# Mutating a minibinder against a DinB-like domain-containing protein

The target is a DinB-like domain-containing protein from Bacteroidota.

Target sequence: MRLKDILKDVDAVQAASHPVPNANSIWQLVQHCAGWRRNVLRKMQGEAFRSPDDNYLSEPDNVSPQAWEQLLADFEQVDTDWRNFISSLSDAELDQPYTPADGKYTWYAVIHGLMHHDNYHFGQIIMLKKMLP

Starting binder sequence: SEEEDEEEIERLRRRIRELLDELGSDSDLYRIAFAQIQAAFENPPFAEPSPDEGARQIIATLQILLALAEREAAQ

Here is the predicted structure of the unmutated complex.
Amino acid sequence: MRLKDILKDVDAVQAASHPVPNANSIWQLVQHCAGWRRNVLRKMQGEAFRSPDDNYLSEPDNVSPQAWEQLLADFEQVDTDWRNFISSLSDAELDQPYTPADGKYTWYAVIHGLMHHDNYHFGQIIMLKKMLP
Amino acid sequence: SEEEDEEEIERLRRRIRELLDELGSDSDLYRIAFAQIQAAFENPPFAEPSPDEGARQIIATLQILLALAEREAAQ
């Protein structure tokens, strides 16, 4: 199931809203997932990339359909790039240390951890969607 | 702290359980809640690259589930 299919009937105002006041919004969770996928992907591709101060959970500055559509498109692009990159990796590449974490984890462990992380947040998004008016 | 997070998790689980018992096992929410609780505890979030503690992610899921259960019980 693709995130765009889950969210096809959620508009920008709904996405930015907090139907559960103490929980992140749908917008924040999509931003968080997209941000961390892009962060890890760039670091695996050799880029020096700074960790965020806000965990990619900032409130949107402008709640517009165009900004929401752009965020969804950004996630689609990083998801496509992520899948293409991972499908190209050999077993040897998967066994190498992920250096941004001081080599504590292999690429395999980081990839699986991030995919589990995103699937966990997709569950939160589905439940938040049920709380929308 | 980790101890405060663990206490919050247990409090939320108890409150969710109470509400689910009131709704009965035939409700759609009962089935959704059971599956989401299982997923949260079987596949805890991997902390790398997120520095957030796994406990905080579980709390977030339980708070959303509690809100859903409270809404259903109020109908």
């Amino acid at each position: 199931m693709r995130l765009k299919d889950i969210l096809k009937d959620v508009d920008a105002v709904q996405a930015a809203s907090h139907p559960v006041p103490n929980a992140n919004s749908i917008w924040q969770l999509v931003q968080h997932c997209a941000g961390w996928r892009r962060n890890v992907l760039r670091k695996m591709q050799g880029e020096a990339f700074r960790s965020p101060d806000d965990n990619y959970l900032s409130e949107p500055d402008n709640v517009s359909p165009q900004a929401w559509e752009q965020l969804l498109a950004d996630f689609e692009q990083v998801d496509t790039d992520w899948r293409n990159f991972i499908s190209s990796l050999s077993d040897a590449e998967l066994d190498q240390p992920y250096t941004p974490a001081d080599g504590k984890y292999t690429w395999y462990a980081v990839i699986h951890g991030l995919m589990h992380h995103d699937n966990y947040h997709f569950g939160q998004i589905i439940m938040l969607k049920k709380m929308l008016p | 702290s980790e101890e405060e997070d663990e206490e919050e998790i247990e409090r939320l689980r108890r409150r969710i359980r109470e509400l689910l018992d009131e709704l009965g096992s035939d409700s759609d929410l009962y089935r959704i809640a059971f599956a989401q609780i299982q997923a949260a505890f079987e596949n805890p979030p991997f902390a790398e690259p997120s520095p957030d503690e796994g406990a905080r992610q579980i709390i977030a899921t339980l708070q959303i589930l509690l809100a859903l259960a409270e809404r259903e019980a109020a109908q």

All structures and effects described here are computed predictions, and none has been confirmed by experiment.

## The binder's loop and the later turns of helix 3

The first design carries N43K, in the loop between the binder's helices 2 and 3, and it scores level with the starting sequence. Asn43 rests against the target's His116 and hydrogen bonds to it through the backbone, whereas lysine only grazes that histidine. Since losing the contact costs nothing evident, it probably contributes little. Asn43 stays.

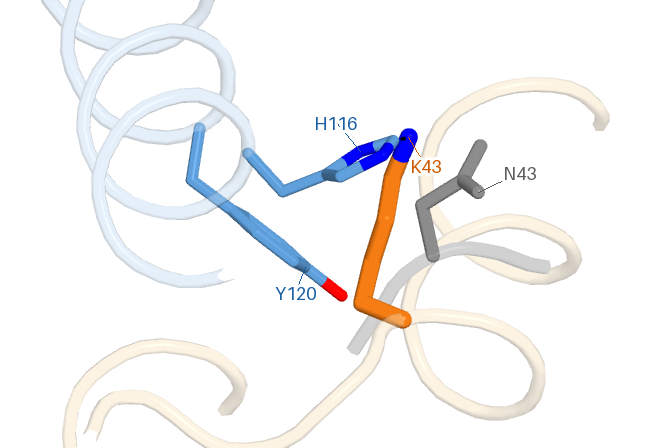
N43K beside the target's His116 and Tyr120, with the old side chain in gray, the new one in orange and target residues in blue. These views use one predicted model apiece and draw its polar contacts as dashes; the text goes by what most predictions agree on, which may be fewer bonds.

L68A, in helix 3, is expected to reduce affinity sharply. Leu68 lies against the target's Met127, Lys130 and Met131, whose long side chains offer plenty of nonpolar surface. With alanine there, the binder can no longer be placed reliably on the target, so there are no new contacts to inspect. The starting sequence seems to depend on this packing, and it remains the running best.

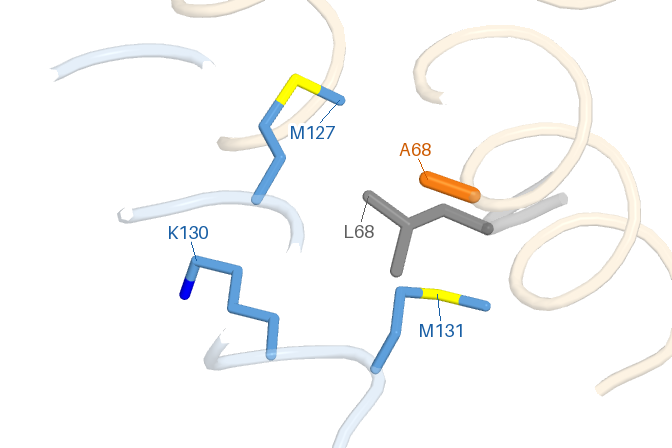
L68A with the target's Met127, Lys130 and Met131.

With Q63R, also in helix 3, predicted binding is essentially unchanged. Gln63 only brushes the target's Val20 and Asn22, and arginine just reaches Val20. The position appears too peripheral for the added length and charge to matter, and the mutation is not kept.

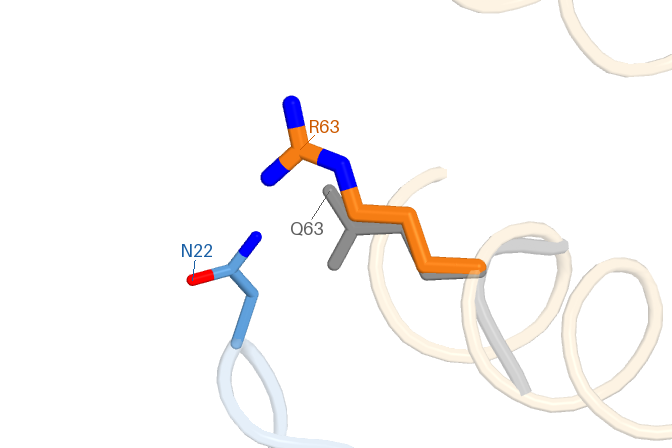
Q63R near the target's Asn22.

## Around the target's Tyr120 and Asn24

The double mutation A40E/A60N ranks better than the start and becomes the running best. In helix 2, Ala40 simply sits against the target's Tyr120; glutamate keeps that packing and adds a hydrogen bond to the tyrosine. In helix 3, Ala60 hardly reaches the target's Gln124, while asparagine engages a target loop, resting on Ala23 and hydrogen bonding to both the backbone and the side chain of Asn24. The binder's Gln57 also shifts its packing from the target's Tyr120 to His121.

An amide suits an exposed loop because it can both donate and accept hydrogen bonds. Still, the mutations arrive together, so neither can be given the credit alone.

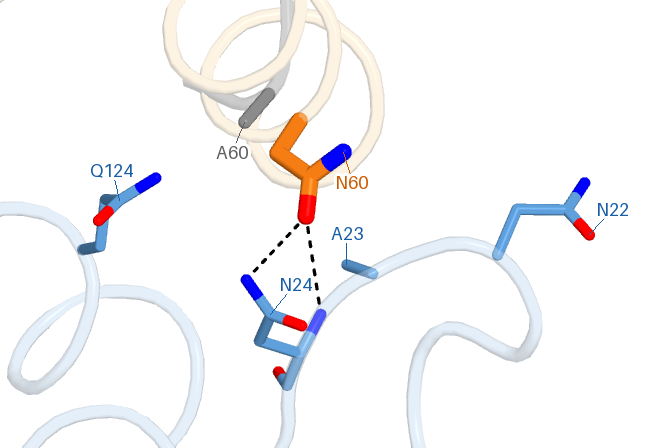
A60N with the target's Asn22, Ala23, Asn24 and Gln124.

Adding T61A is predicted to boost binding, and it is carried forward. Thr61, in helix 3, hydrogen bonds to the target's Tyr120 and Gln124. Alanine gives up those bonds but stays in contact with both residues. Elsewhere, the binder's Ala39 meets the target's Tyr120, Glu42 meets His116, and the backbone of Ala47 bonds to Trp36, while the binder's Gln57 and Ala67 lose their packing against His121 and Met131, respectively.

A smaller side chain may let the binder settle more comfortably. A hydrogen bond at an interface also has to repay the cost of stripping water from its partners, so removing one need not be a loss.

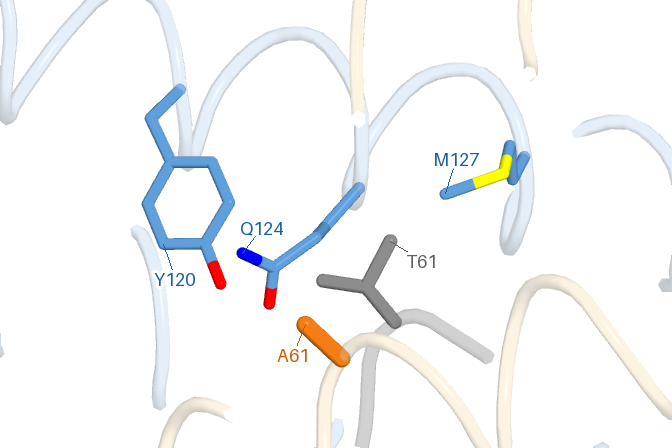
T61A with the target's Tyr120, Gln124 and Met127.

## The nonpolar patch by the target's Val20

A67W scores far below the running best and is dropped. Ala67, in helix 3, sits against the target's Val20, and with tryptophan the prediction yields no trustworthy arrangement of the complex. The likely reading is that a bulky indole cannot fit where a methyl group does, although no clash can be seen directly.

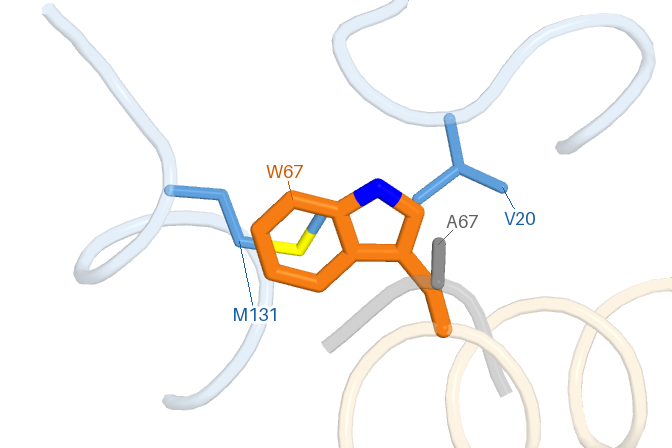
A67W with the target's Val20 and Met131.

One helical turn earlier, I64L makes predicted binding much weaker. Ile64 nestles among the target's Ala23, Gln124, Met127 and Leu128, while the leucine version has no dependable docked position. The two side chains match in size and are similarly greasy, which points to shape: isoleucine branches at the beta carbon, next to the backbone, and leucine branches one atom further out. Ile64 is retained.

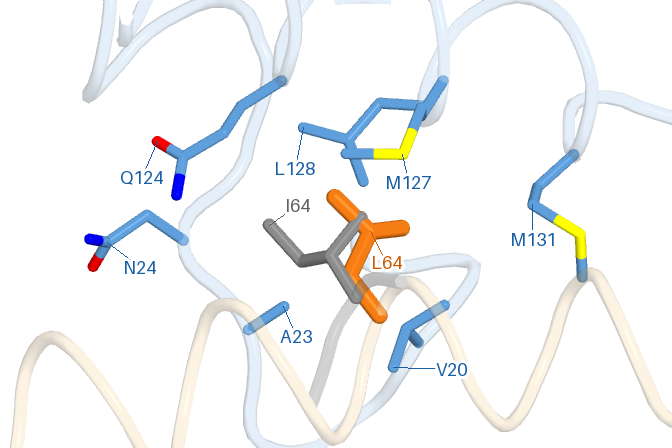
I64L among the target's Val20, Ala23, Asn24, Gln124, Met127, Leu128 and Met131.

## The binder's loop and helix 2

P45Y leaves the ranking about where it is. In the running best, the loop residue Pro45 makes only glancing contact with the target's Tyr105, and tyrosine finds no consistent partner. Further away, the binder's Ala67 regains contact with the target's Met131. An aromatic ring presumably offers little without a surface to lie on, and the proline stays.

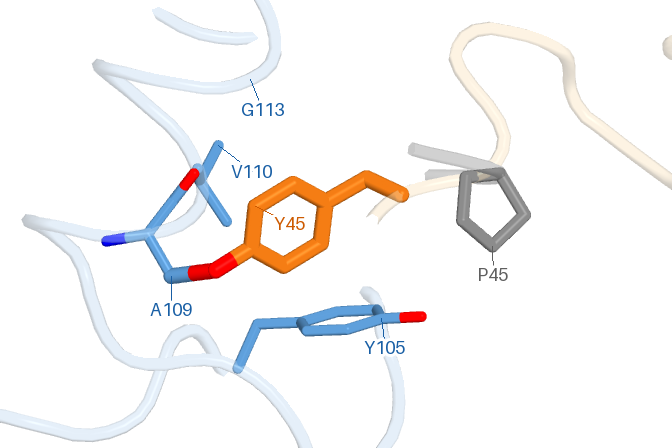
P45Y, with the old binder laid onto the new pose, near the target's Tyr105, Ala109, Val110 and Gly113.

The pair Q36A/E48R is predicted to diminish binding greatly, and neither mutation is kept. Gln36, in helix 2, hydrogen bonds to the backbone of the target's Tyr120 and lies across Gly123 and Met127; alanine merely skims Tyr120. In the loop, Glu48 hydrogen bonds to the target's Asn55, whereas arginine makes no lasting contact.

The binder's Ile32, Ala39 and Glu42 also lose packing, and new contacts from Glu40 and Pro45 to the target's His117 evidently do not compensate. Both mutations remove interactions, so the damage could come from either or both.

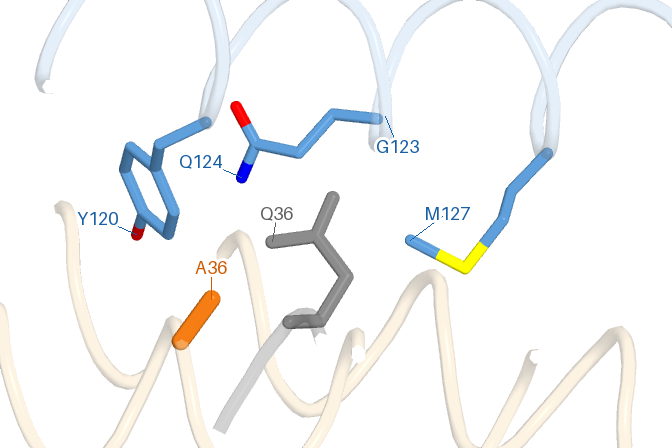
Q36A with the target's Tyr120, Gly123, Gln124 and Met127.

L29D, earlier in helix 2, is expected to enhance affinity and joins the running best. Leu29 has no stable contact with the target, while aspartate comes just within reach of the target's Lys130. Contacts along the helix rearrange too: the binder's Ala33 now meets the target's Met127, Ile37 meets Tyr120, and Glu40 hydrogen bonds to His117. In exchange, the binder's Ile32 leaves Met127, and Gln36 loses its bond to the Tyr120 backbone and its contact with Gly123.

Placing a negative charge near the lysine plausibly helps, but the direct contact is so faint that the repacking may matter as much.

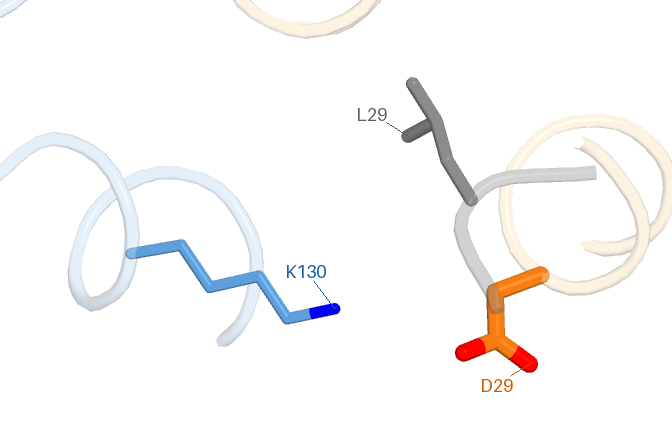
L29D near the target's Lys130.

Back in the loop, A47E makes no appreciable difference to predicted binding. Ala47 touches the target's Trp36 and His117 and bonds to Trp36 through its backbone. Glutamate still leans on Trp36 but hydrogen bonds to His117 instead, and the neighboring binder residue Glu48 loses its bond to the target's Asn55. This looks like an even trade, and Ala47 stays.

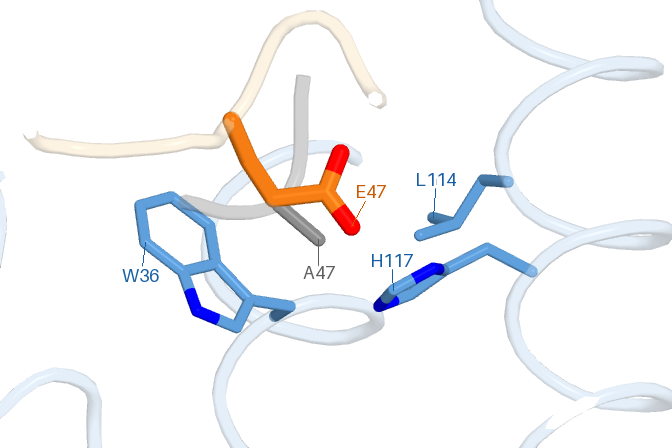
A47E with the target's Trp36, Leu114 and His117.

## Helix 3 against the target's Met127 and Asn55

L68A, now made in a binder carrying L29D/A40E/A60N/T61A, scores above the running best and is adopted. Alanine keeps contact with the target's Met127 and Met131 but no longer reaches Lys130, and the binder's Arg71 loses its bond to that lysine's backbone. Helix 2 takes over: Asp29 forms a salt bridge with the target's Lys130, and the binder's Tyr30 settles against both Lys130 and Met127.

The same mutation is very damaging in the starting sequence. A reasonable inference is that Lys130 now has another partner in Asp29, and that trimming the leucine lets the two pair up. The other accumulated mutations may also help hold the binder in place, and no design separates these effects. A mutation's value can clearly reverse once its surroundings change.

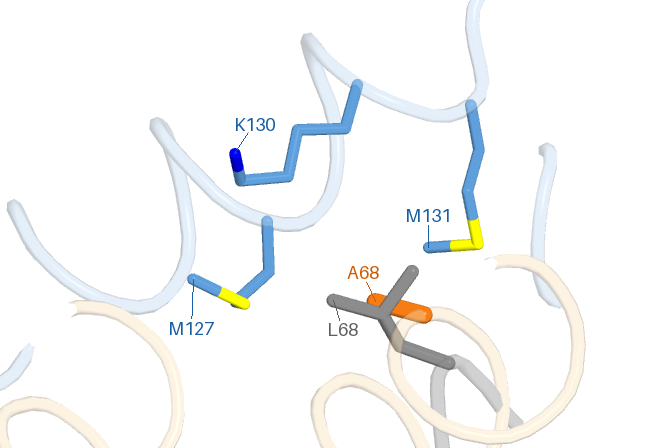
L68A beside the target's Met127, Lys130 and Met131.

Near the start of helix 3, E53F ranks worse and is discarded. Glu53 hydrogen bonds to the target's Asn55, and phenylalanine replaces that bond with packing against Asn55 and Leu57. In the binder's loop, Phe46 gains contact with the target's Tyr105, but Ala47 loses its backbone bond to Trp36, and both Ala47 and Glu48 come away from His117. The added nonpolar contact apparently cannot make up for the lost hydrogen bond and the disturbed loop.

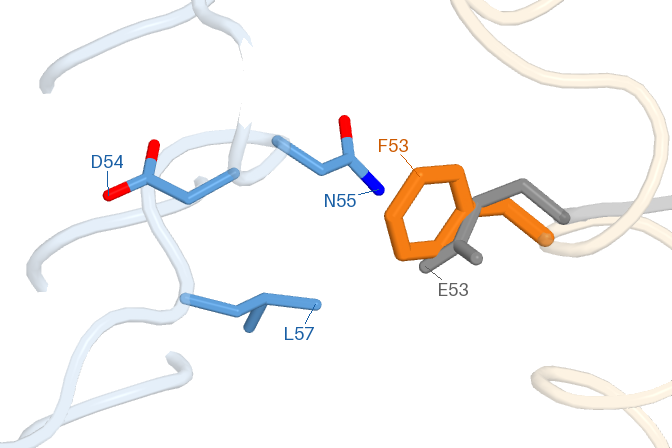
E53F with the target's Asp54, Asn55 and Leu57.

With L65F, predicted binding is far weaker. Both leucine and phenylalanine lie against the target's Met127, so the local contact does not explain the drop. The rigid ring may displace the binder as a whole. Its Tyr30 leaves the target's Lys130, Pro45 leaves His117 and Ala47 loses its bond to Trp36, although the backbone of Pro44 finds the target's Tyr105 and Phe46 finds Trp36. Leu65 is kept.

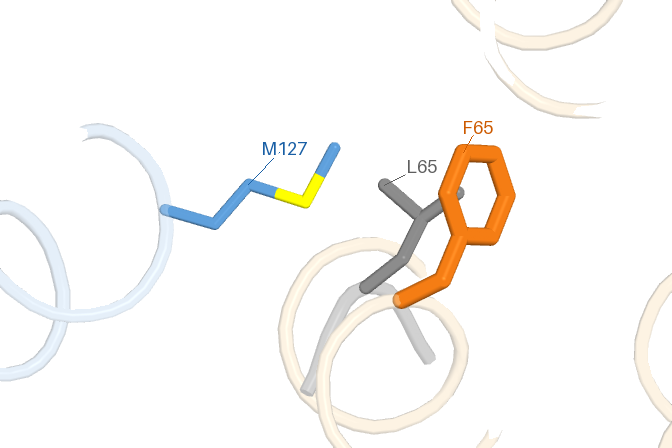
L65F against the target's Met127.

## Beside the target's Trp36 and Gln124

A47F ranks on a par with the running best and is not taken up. Phenylalanine keeps alanine's contacts with the target's Trp36 and His117 and extends to Leu114, while the binder's Phe46 reaches Tyr105. However, the backbone bond to Trp36 disappears, the binder's Glu48 lets go of the target's Asn55 and His117, and Gln57 loses its backbone bond to Tyr120. As with glutamate at this loop position, gains and losses seem to cancel.

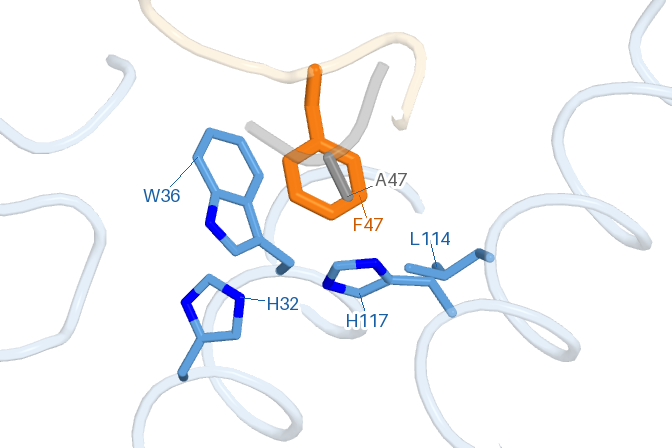
A47F with the target's His32, Trp36, Leu114 and His117.

In helix 3, I64T is expected to leave affinity about the same, so isoleucine stays. Ile64 here contacts the target's Val20, Ala23, Gln124 and Leu128. Threonine gives up Val20 and Ala23, picks up Met127 and hydrogen bonds to Gln124. The binder's Asn60 also bonds to Gln124 and rests on Asn24, Glu48 trades the target's His117 for a bond to His32, and Phe46 loses contact with Val40.

Threonine shares isoleucine's beta branch, which fits the idea that shape matters here more than greasiness. Leucine was tested in an earlier background, though, so the comparison is imperfect.

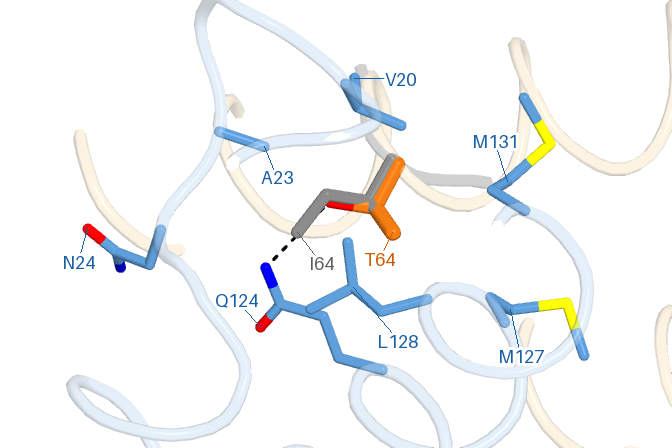
I64T among the target's Val20, Ala23, Asn24, Gln124, Met127, Leu128 and Met131.

## The interface as a whole

The best design overall carries L29D/A40E/A60N/T61A/L68A. It ranks far better than the start, and its interface is predicted with confidence.

Final binder sequence: SEEEDEEEIERLRRRIRELLDELGSDSDDYRIAFAQIQAEFENPPFAEPSPDEGARQIINALQILLAAAEREAAQ

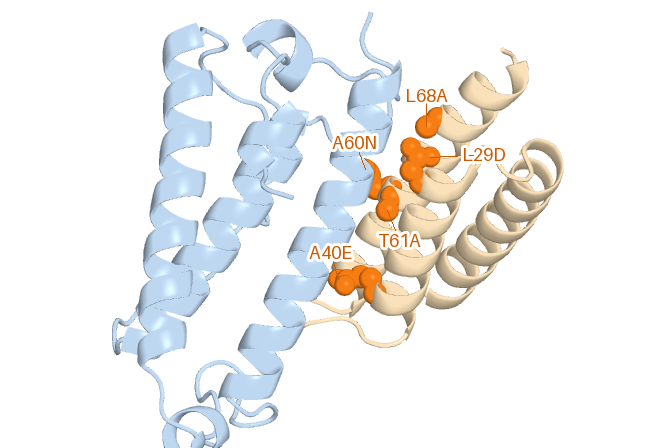
The whole final complex, with the target in pale blue, the binder in pale orange and side chains that differ from the start as orange spheres.

The predictions favor a closely fitting helix 3 with small or aliphatic side chains. That means alanine at binder position 61 against the target's Tyr120 and Gln124, a beta-branched residue at 64, leucine at 65 on Met127, and alanine at 67 by Val20. Alanine at 68 is favored only with the other retained mutations present; the starting sequence needs leucine there.

Around this core, they favor polar side chains with specific target partners: Asp29 for Lys130, Glu53 for Asn55 and, tested only as a pair, Glu40 for His117 and Tyr120 with Asn60 for the Asn24 loop. Binder positions 43, 45, 47 and 63 are indifferent to the mutations tried. The changes to avoid are aromatic replacements like those tried at 53, 65 and 67, leucine at 64, and giving up Gln36 and Glu48 together.